Side-chain changes in a minibinder against ClpS

The target was the ATP-dependent Clp protease adapter protein ClpS from Pseudomonadota.

Target sequence: MTEVRKIDRAVLVRAADDDERRKSGPDDDGGGDTRKGGADTAIIARPKSKTQRPSLYKVMLLNDDYTPMEFVVHVLERIFGLTNTQAVELMLTVHRRGLAVVGVFSFEVAETKVTQVMDYARRNEHPLQCTMEKE

Starting binder sequence: SGLTPEEARAEVKRIIRKIYDLMGDFEEKKGRIIKDGEFESEEDMRRELRKERAKMYAQPEPLFKRALALQ

Modelled complex:
Amino acid sequence: MTEVRKIDRAVLVRAADDDERRKSGPDDDGGGDTRKGGADTAIIARPKSKTQRPSLYKVMLLNDDYTPMEFVVHVLERIFGLTNTQAVELMLTVHRRGLAVVGVFSFEVAETKVTQVMDYARRNEHPLQCTMEKE
Amino acid sequence: SGLTPEEARAEVKRIIRKIYDLMGDFEEKKGRIIKDGEFESEEDMRRELRKERAKMYAQPEPLFKRALALQ
Repeated sequence: MTEVRKIDRAVLVRAADDDERRKSGPDDDGGGDTRKGGADTAIIARPKSKTQRPSLYKVMLLNDDYTPMEFVVHVLERIFGLTNTQAVELMLTVHRRGLAVVGVFSFEVAETKVTQVMDYARRNEHPLQCTMEKE
Repeated sequence: SGLTPEEARAEVKRIIRKIYDLMGDFEEKKGRIIKDGEFESEEDMRRELRKERAKMYAQPEPLFKRALALQ
């Protein structure tokens, strides 16, 4: 159960990167006003330096002539937790464009995903390639 | 689209099933090309595979675009 939520977090990380959601908001001038109010503690987060965020990495699948299309869909569903429709869409994108970004993750998660894909494909004797690069 | 949300969902499912049928047809053709084909080089075999894949993808692309529009 918990593992499914990690993939959802990757999606949420992209969504949370909206332009104005965290910009400037209330300043710290008033200080200590409400550190804890009701059920919503996330509002207390302090403005952060941009240099404190860890770098994110795109995980990508590459097209090849041999890997079965259904295997690619299965990888996207099983390892990345995508819905069937999302997985089919990405598989078609890999074919059309030569590669597709499957998700964006922290370095360690991205590295784990790449390893899982490569190991799974190798065990099934498919040449599917998965790579990551800094966003 | 003129469809109710339930009708749209059902149509998306039909489109996805059709795409899977096309994928299966292509995989069967691919297997025959790899196993039974006679080619002078691996490059020649890959060219034939690429040709068949292009034919396959000409069909699902418009189907998938329609499915996206219904969602």

All structures and outcomes below were computed predictions, with no confirmation by experiment.

Trial 1 made Arg53Gln in the binder's second helix. The starting design had no reliable docked position, so Arg53 had no assignable contacts. Swapped into this first baseline, the mutation impaired predicted binding and was dropped. The variant could not be placed reliably either, leaving the loss unexplained.

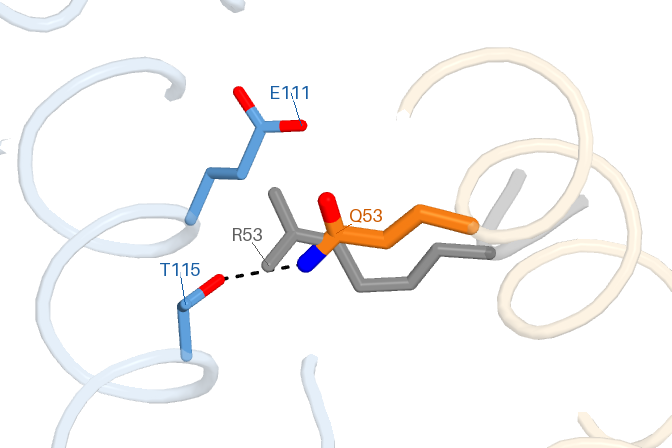
Arg53Gln, with the old side chain in gray, the new one in orange, and target Glu111 and Thr115 in blue. The close-ups each come from a single predicted structure, whose polar contacts are dashed; the text counts only contacts that most of the models share.

Trial 2 made Phe64Ile in the same helix, again with no known contacts to start from. The variant gained a great deal of predicted affinity and became the baseline. The binder now docked in a defined way, with Ile64 against target Val88, Glu89 and Leu92. This helical surface probably accommodated a compact aliphatic group better than an aromatic ring.

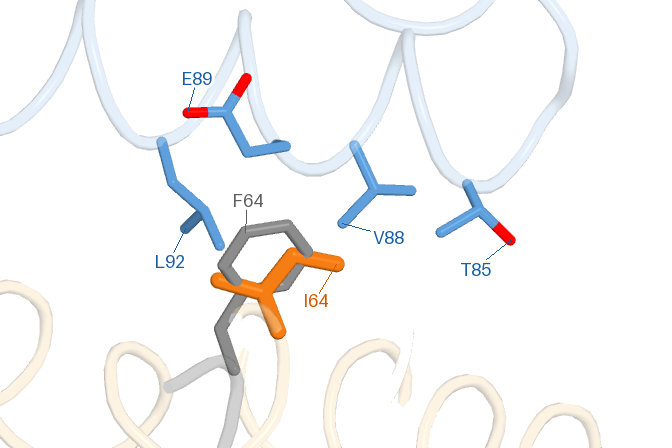
Phe64Ile with target Thr85, Val88, Glu89 and Leu92.

Trial 3 combined Ile16His/Glu27Ile/Glu42Tyr/Ala67Thr. Ile16 had rested on target Thr85, while Glu27 lay against target Pro68 and hydrogen-bonded to the backbone of target Met69. Glu42 and Ala67 had grazed target Tyr66 and Thr85, respectively. The mutations left the modelled hold far looser, with no dependable docking. Losing the Glu27 hydrogen bond may have contributed, but no single mutation could be blamed.

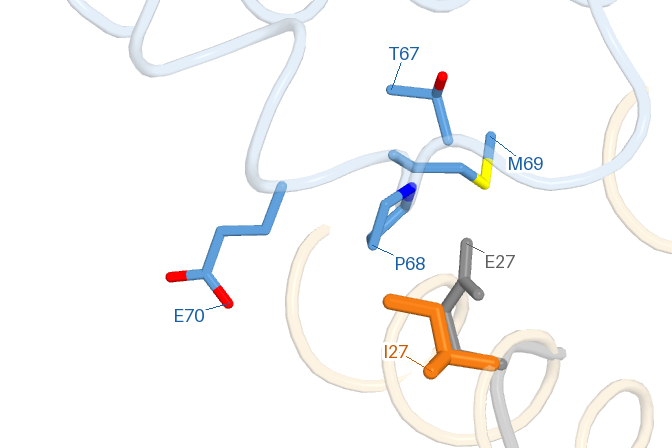
Glu27Ile with target Thr67, Pro68, Met69 and Glu70.

Trial 4 made Glu27Arg alone, changing the first-helix residue that met target Pro68 and Met69. The binder bearing it was predicted to engage ClpS less tightly than the baseline. Arg27 only brushed Met69, and the binder shifted, gaining contacts with target Leu92 but losing the hydrogen bond from its Tyr20 to target Asn84. Glutamate can accept a hydrogen bond from a backbone amide, a role arginine presumably could not fill.

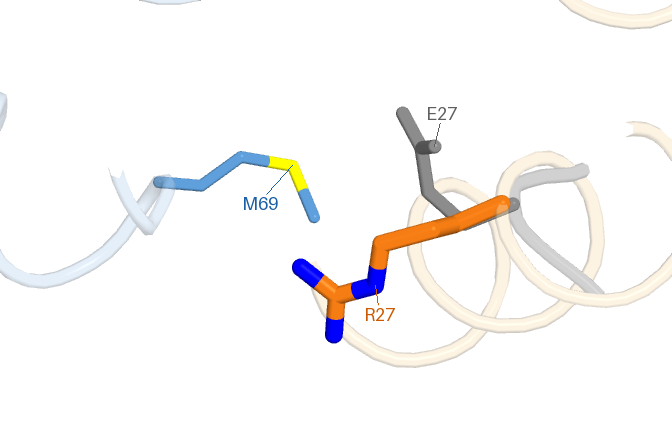
Glu27Arg with target Met69.

Trial 5 made Lys30Val, replacing a first-helix lysine that hydrogen-bonded to the backbone of target Asp65. In the baseline, this change severely impaired predicted binding. No trustworthy complex remained, plausibly because valine has neither the reach nor the donor group to bond with that target loop.

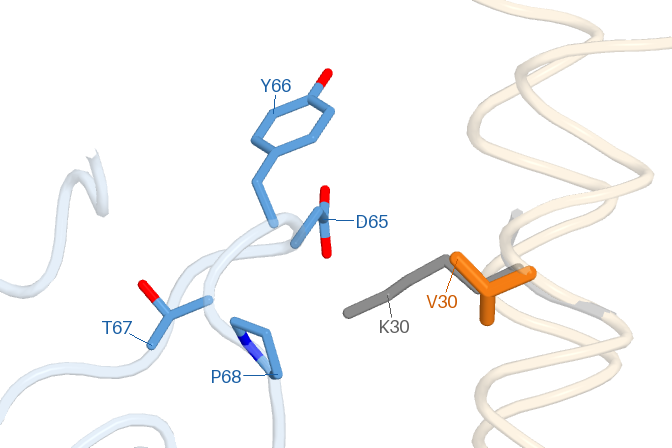
Lys30Val with target Asp65, Tyr66, Thr67 and Pro68.

Trial 6 made Met56Pro in the second helix, where methionine lay against target Met69 and His95. The variant lost much of its predicted affinity, and its placement became uncertain. Proline lacks the amide hydrogen that a helix relies on, so it likely distorted the helix as well as removing nonpolar contact.

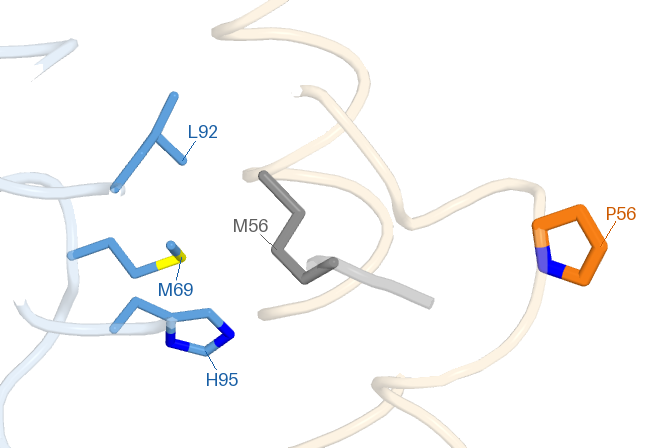
Met56Pro with target Met69, Leu92 and His95.

Trial 7 combined Ala8Ser/Glu27Arg/Arg53Ser/Ile64Leu. Ala8 had no lasting contact, Glu27 met target Pro68 and Met69, Arg53 leaned on target His95 and bonded to its backbone, and Ile64 covered target Val88, Glu89 and Leu92. Together the mutations left the computed grip far looser. In a shifted complex, Ser8 and Ser53 had no steady partner, Arg27 bonded to the backbone of target Thr67, and Leu64 missed Val88. Glu27Arg had been harmful alone, but the shares of the others could not be separated.

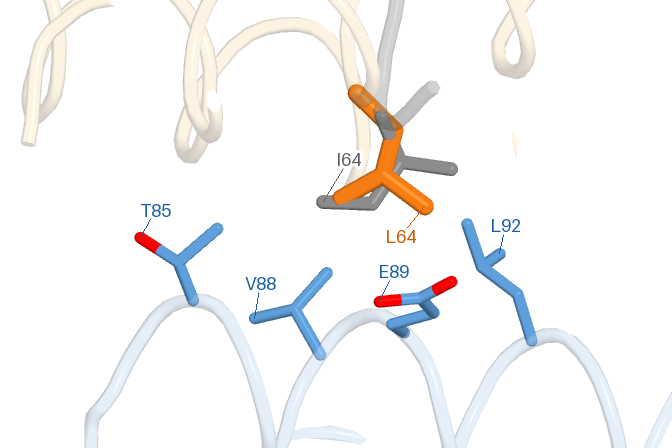
Ile64Leu with target Thr85, Val88, Glu89 and Leu92.

Trial 8 combined Lys18Glu/Lys30Arg/Tyr57Val/Glu61Met. Lys18 had no regular partner, Lys30 bonded to the backbone of target Asp65, Tyr57 rested on target His95 and Arg96, and Glu61 formed a salt bridge with that arginine. This binder was predicted to engage ClpS far less tightly than the baseline. It had no reliable docked position. Removing the charge at 61 was one possible cause among several.

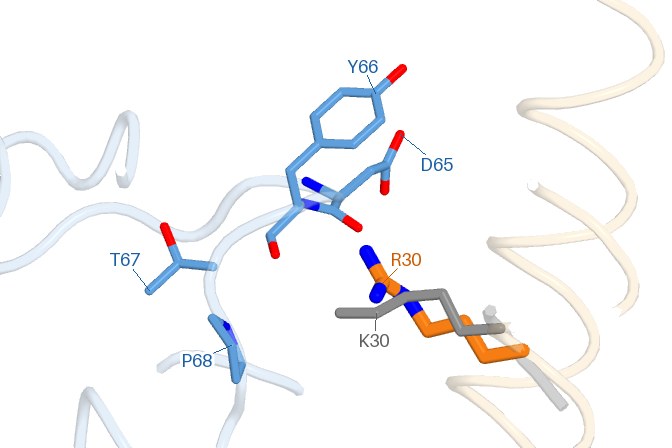
Lys30Arg with target Asp65, Tyr66, Thr67 and Pro68.

Trial 9 made Tyr57Glu, replacing the ring that lay on target His95 and Arg96. The swap did not appreciably alter predicted binding, and the baseline stayed. Glu57 kept only the Arg96 contact, suggesting that the ring was dispensable or that an opposite charge near the arginine offset its loss.

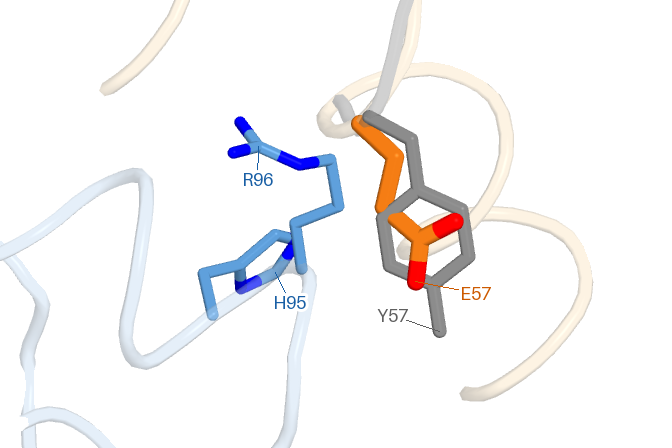
Tyr57Glu with target His95 and Arg96.

Trial 10 made Tyr57Ile at the same site beside target His95 and Arg96. The variant gained predicted affinity and became the baseline. Ile57 kept both contacts, although binder Phe26 and Met56 left His95. Binder Lys30 moved its backbone hydrogen bond from target Asp65 to Tyr66, which also gained a hydrogen bond with binder Glu42 and contact with binder Met45. The smaller nonpolar side chain may have let the binder settle better against that loop.

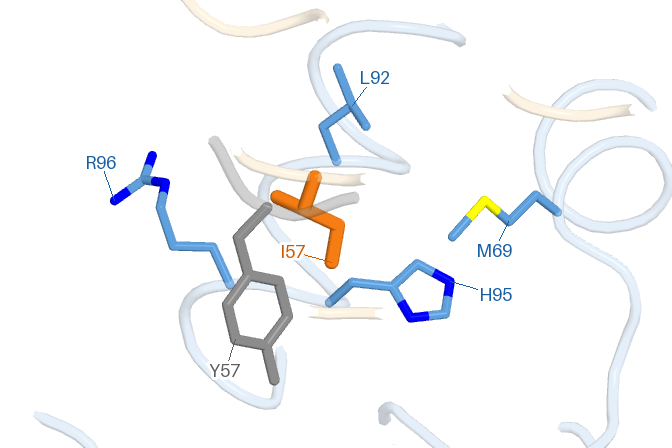
Tyr57Ile with target Met69, Leu92, His95 and Arg96.

Trial 11 made Ile57Gln, putting a polar group where isoleucine met target His95 and Arg96. It left the modelled hold looser than the baseline's. Gln57 touched Arg96 and bonded to the His95 backbone, but the hydrogen bonds to target Tyr66 disappeared, as did a salt bridge from binder Arg50 to target Asp65. Those distant losses apparently outweighed the local gain.

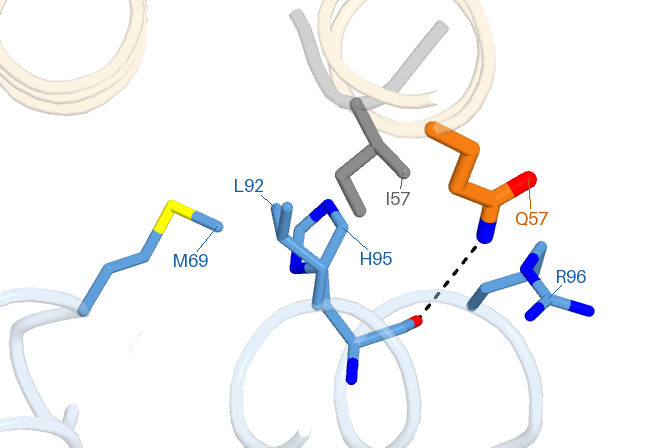
Ile57Gln with target Met69, Leu92, His95 and Arg96.

Trial 12 made Met56Ile, at a residue that now rested on target Met69 alone. The resulting binder was expected to engage ClpS less tightly than the baseline. Ile56 made no persistent contact, although neighboring Ile57 picked up Met69. The shorter, branched side chain probably could not span the gap as methionine had.

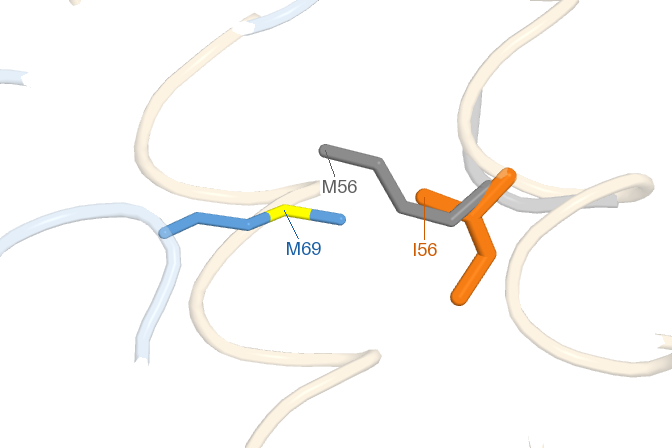
Met56Ile with target Met69.

Trial 13 made Leu49Ile in the second helix, where leucine skimmed target Asp65 and Tyr66. The exchange left predicted binding about the same, so the baseline was retained. Ile49 touched the same pair just as lightly, as might be expected of a peripheral position. A new hydrogen bond from binder Arg53 to the backbone of target Asp64 brought no evident benefit.

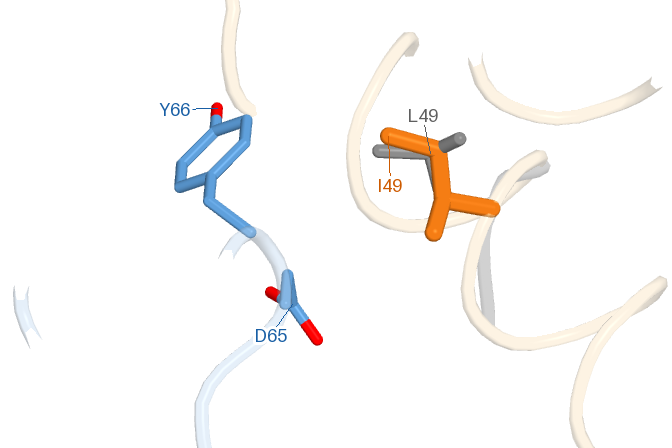
Leu49Ile with target Asp65 and Tyr66.

Trial 14 made Met23Tyr in the first helix, where methionine nestled among target Met69, Glu70 and Met91. The variant suffered a large loss of predicted affinity. Tyr23 kept the first two contacts and bonded to the Glu70 backbone, but lost Met91. A rigid ring seemingly fitted this spot less well than a flexible nonpolar chain.

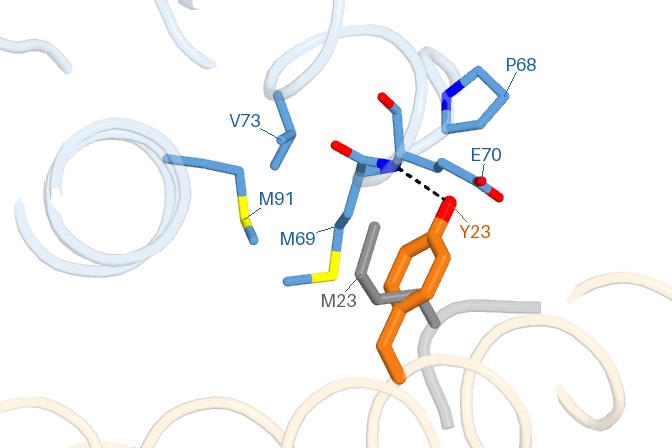
Met23Tyr with target Pro68, Met69, Glu70, Val73 and Met91.

Trial 15 made Ala67Gln near the end of the second helix, where alanine just reached target Thr85. It left the computed hold much looser. Gln67 pressed against Thr85, but binder Leu68 lost target Thr85 and Glu89, and binder Ile64 lost target Val88. The added bulk probably pushed its neighbors off the target helix.

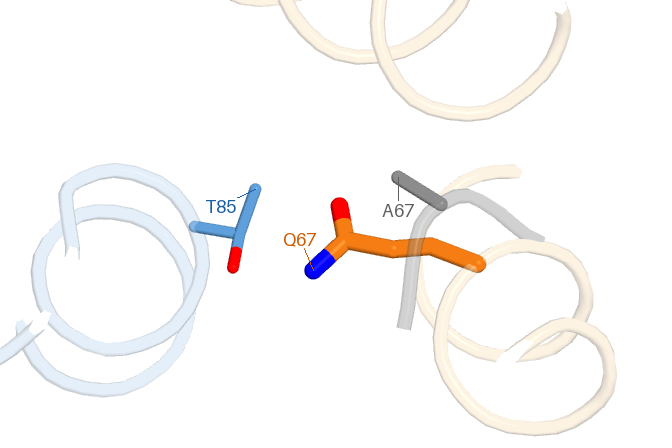
Ala67Gln with target Thr85.

Trial 16 made Arg50Leu, replacing a second-helix arginine that lay against target Asp65 in a salt bridge. The binder bearing it was predicted to engage ClpS less tightly than the baseline. Leu50 hardly reached Asp65, and binder Glu42 lost its hydrogen bond to target Tyr66. The acidic loop appeared to favor a long, positively charged partner.

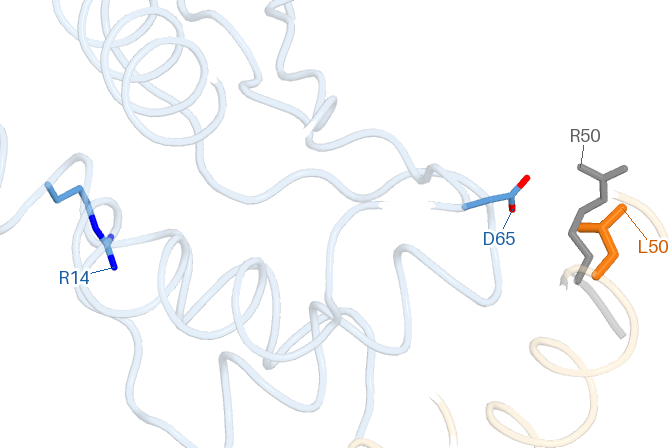
Arg50Leu with target Arg14 and Asp65.

Trial 17 combined Arg9Glu/Ile16Met/Leu49Ile/Pro60Ala. Arg9 had no stable contact, Ile16 rested on target Thr85, Leu49 skimmed target Asp65 and Tyr66, and Pro60 sat on target Leu92. Swapped into the baseline, the set boosted predicted binding and was kept. Met16 reached target Val88 as well as Thr85, while the other three retained their predecessors' contact patterns. Binder Tyr20, Arg53 and Met56 gained contacts with target Asn84, Asp64 and Leu92, respectively, and binder Ile19 left Val88. Methionine's reach and alanine's better fit in a helix may have helped, but neither was tested alone.

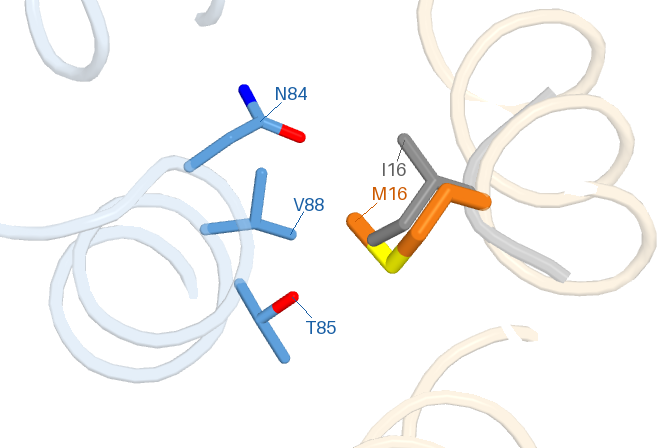
Ile16Met with target Asn84, Thr85 and Val88.

The best design overall carried Arg9Glu/Ile16Met/Leu49Ile/Tyr57Ile/Pro60Ala/Phe64Ile. It had a confidently modelled interface and was predicted to bind far better than the start.

Final binder sequence: SGLTPEEAEAEVKRIMRKIYDLMGDFEEKKGRIIKDGEFESEEDMRREIRKERAKMIAQAEPLIKRALALQ

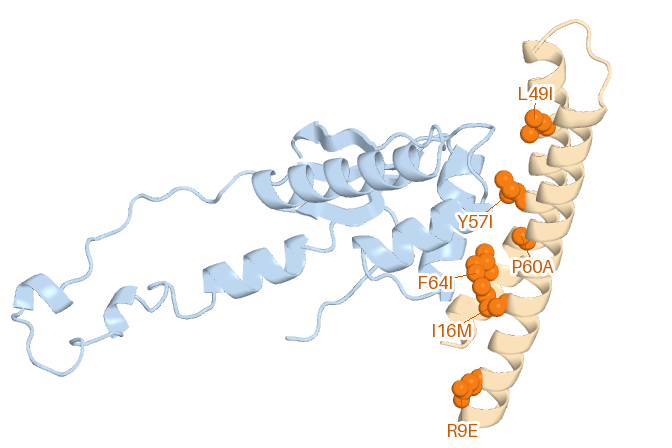
The whole final complex, with the target in pale blue, the binder in pale orange and side chains that differ from the start as orange spheres.

Against the ClpS helix bearing Thr85, Val88 and Leu92, the predictions favored aliphatic binder residues, most clearly isoleucine at 64, accompanied in the best design by Met16, Ala60 and Leu68, with a small residue at 67. They favored flexible methionines at binder positions 23 and 56 around target Met69, and isoleucine at 57 beside target His95. Along the target stretch from Asp64 to Met69, they favored charged binder residues that could form hydrogen bonds or salt bridges: Glu27, Lys30 and Arg50. Binder Arg46 and Arg53 also paired with target Asp65, and binder Glu61 with target Arg96, though those pairings were not tested separately.

The predictions disfavored aromatic rings at binder positions 23 and 64, proline or isoleucine at 56, added bulk at 67, a reversed charge at 27, and nonpolar replacements at 30 and 50. A new hydrogen bond was not enough to improve predicted binding when it came at the cost of a nonpolar contact at 23 or of the contacts with the target loop that accompanied Ile57.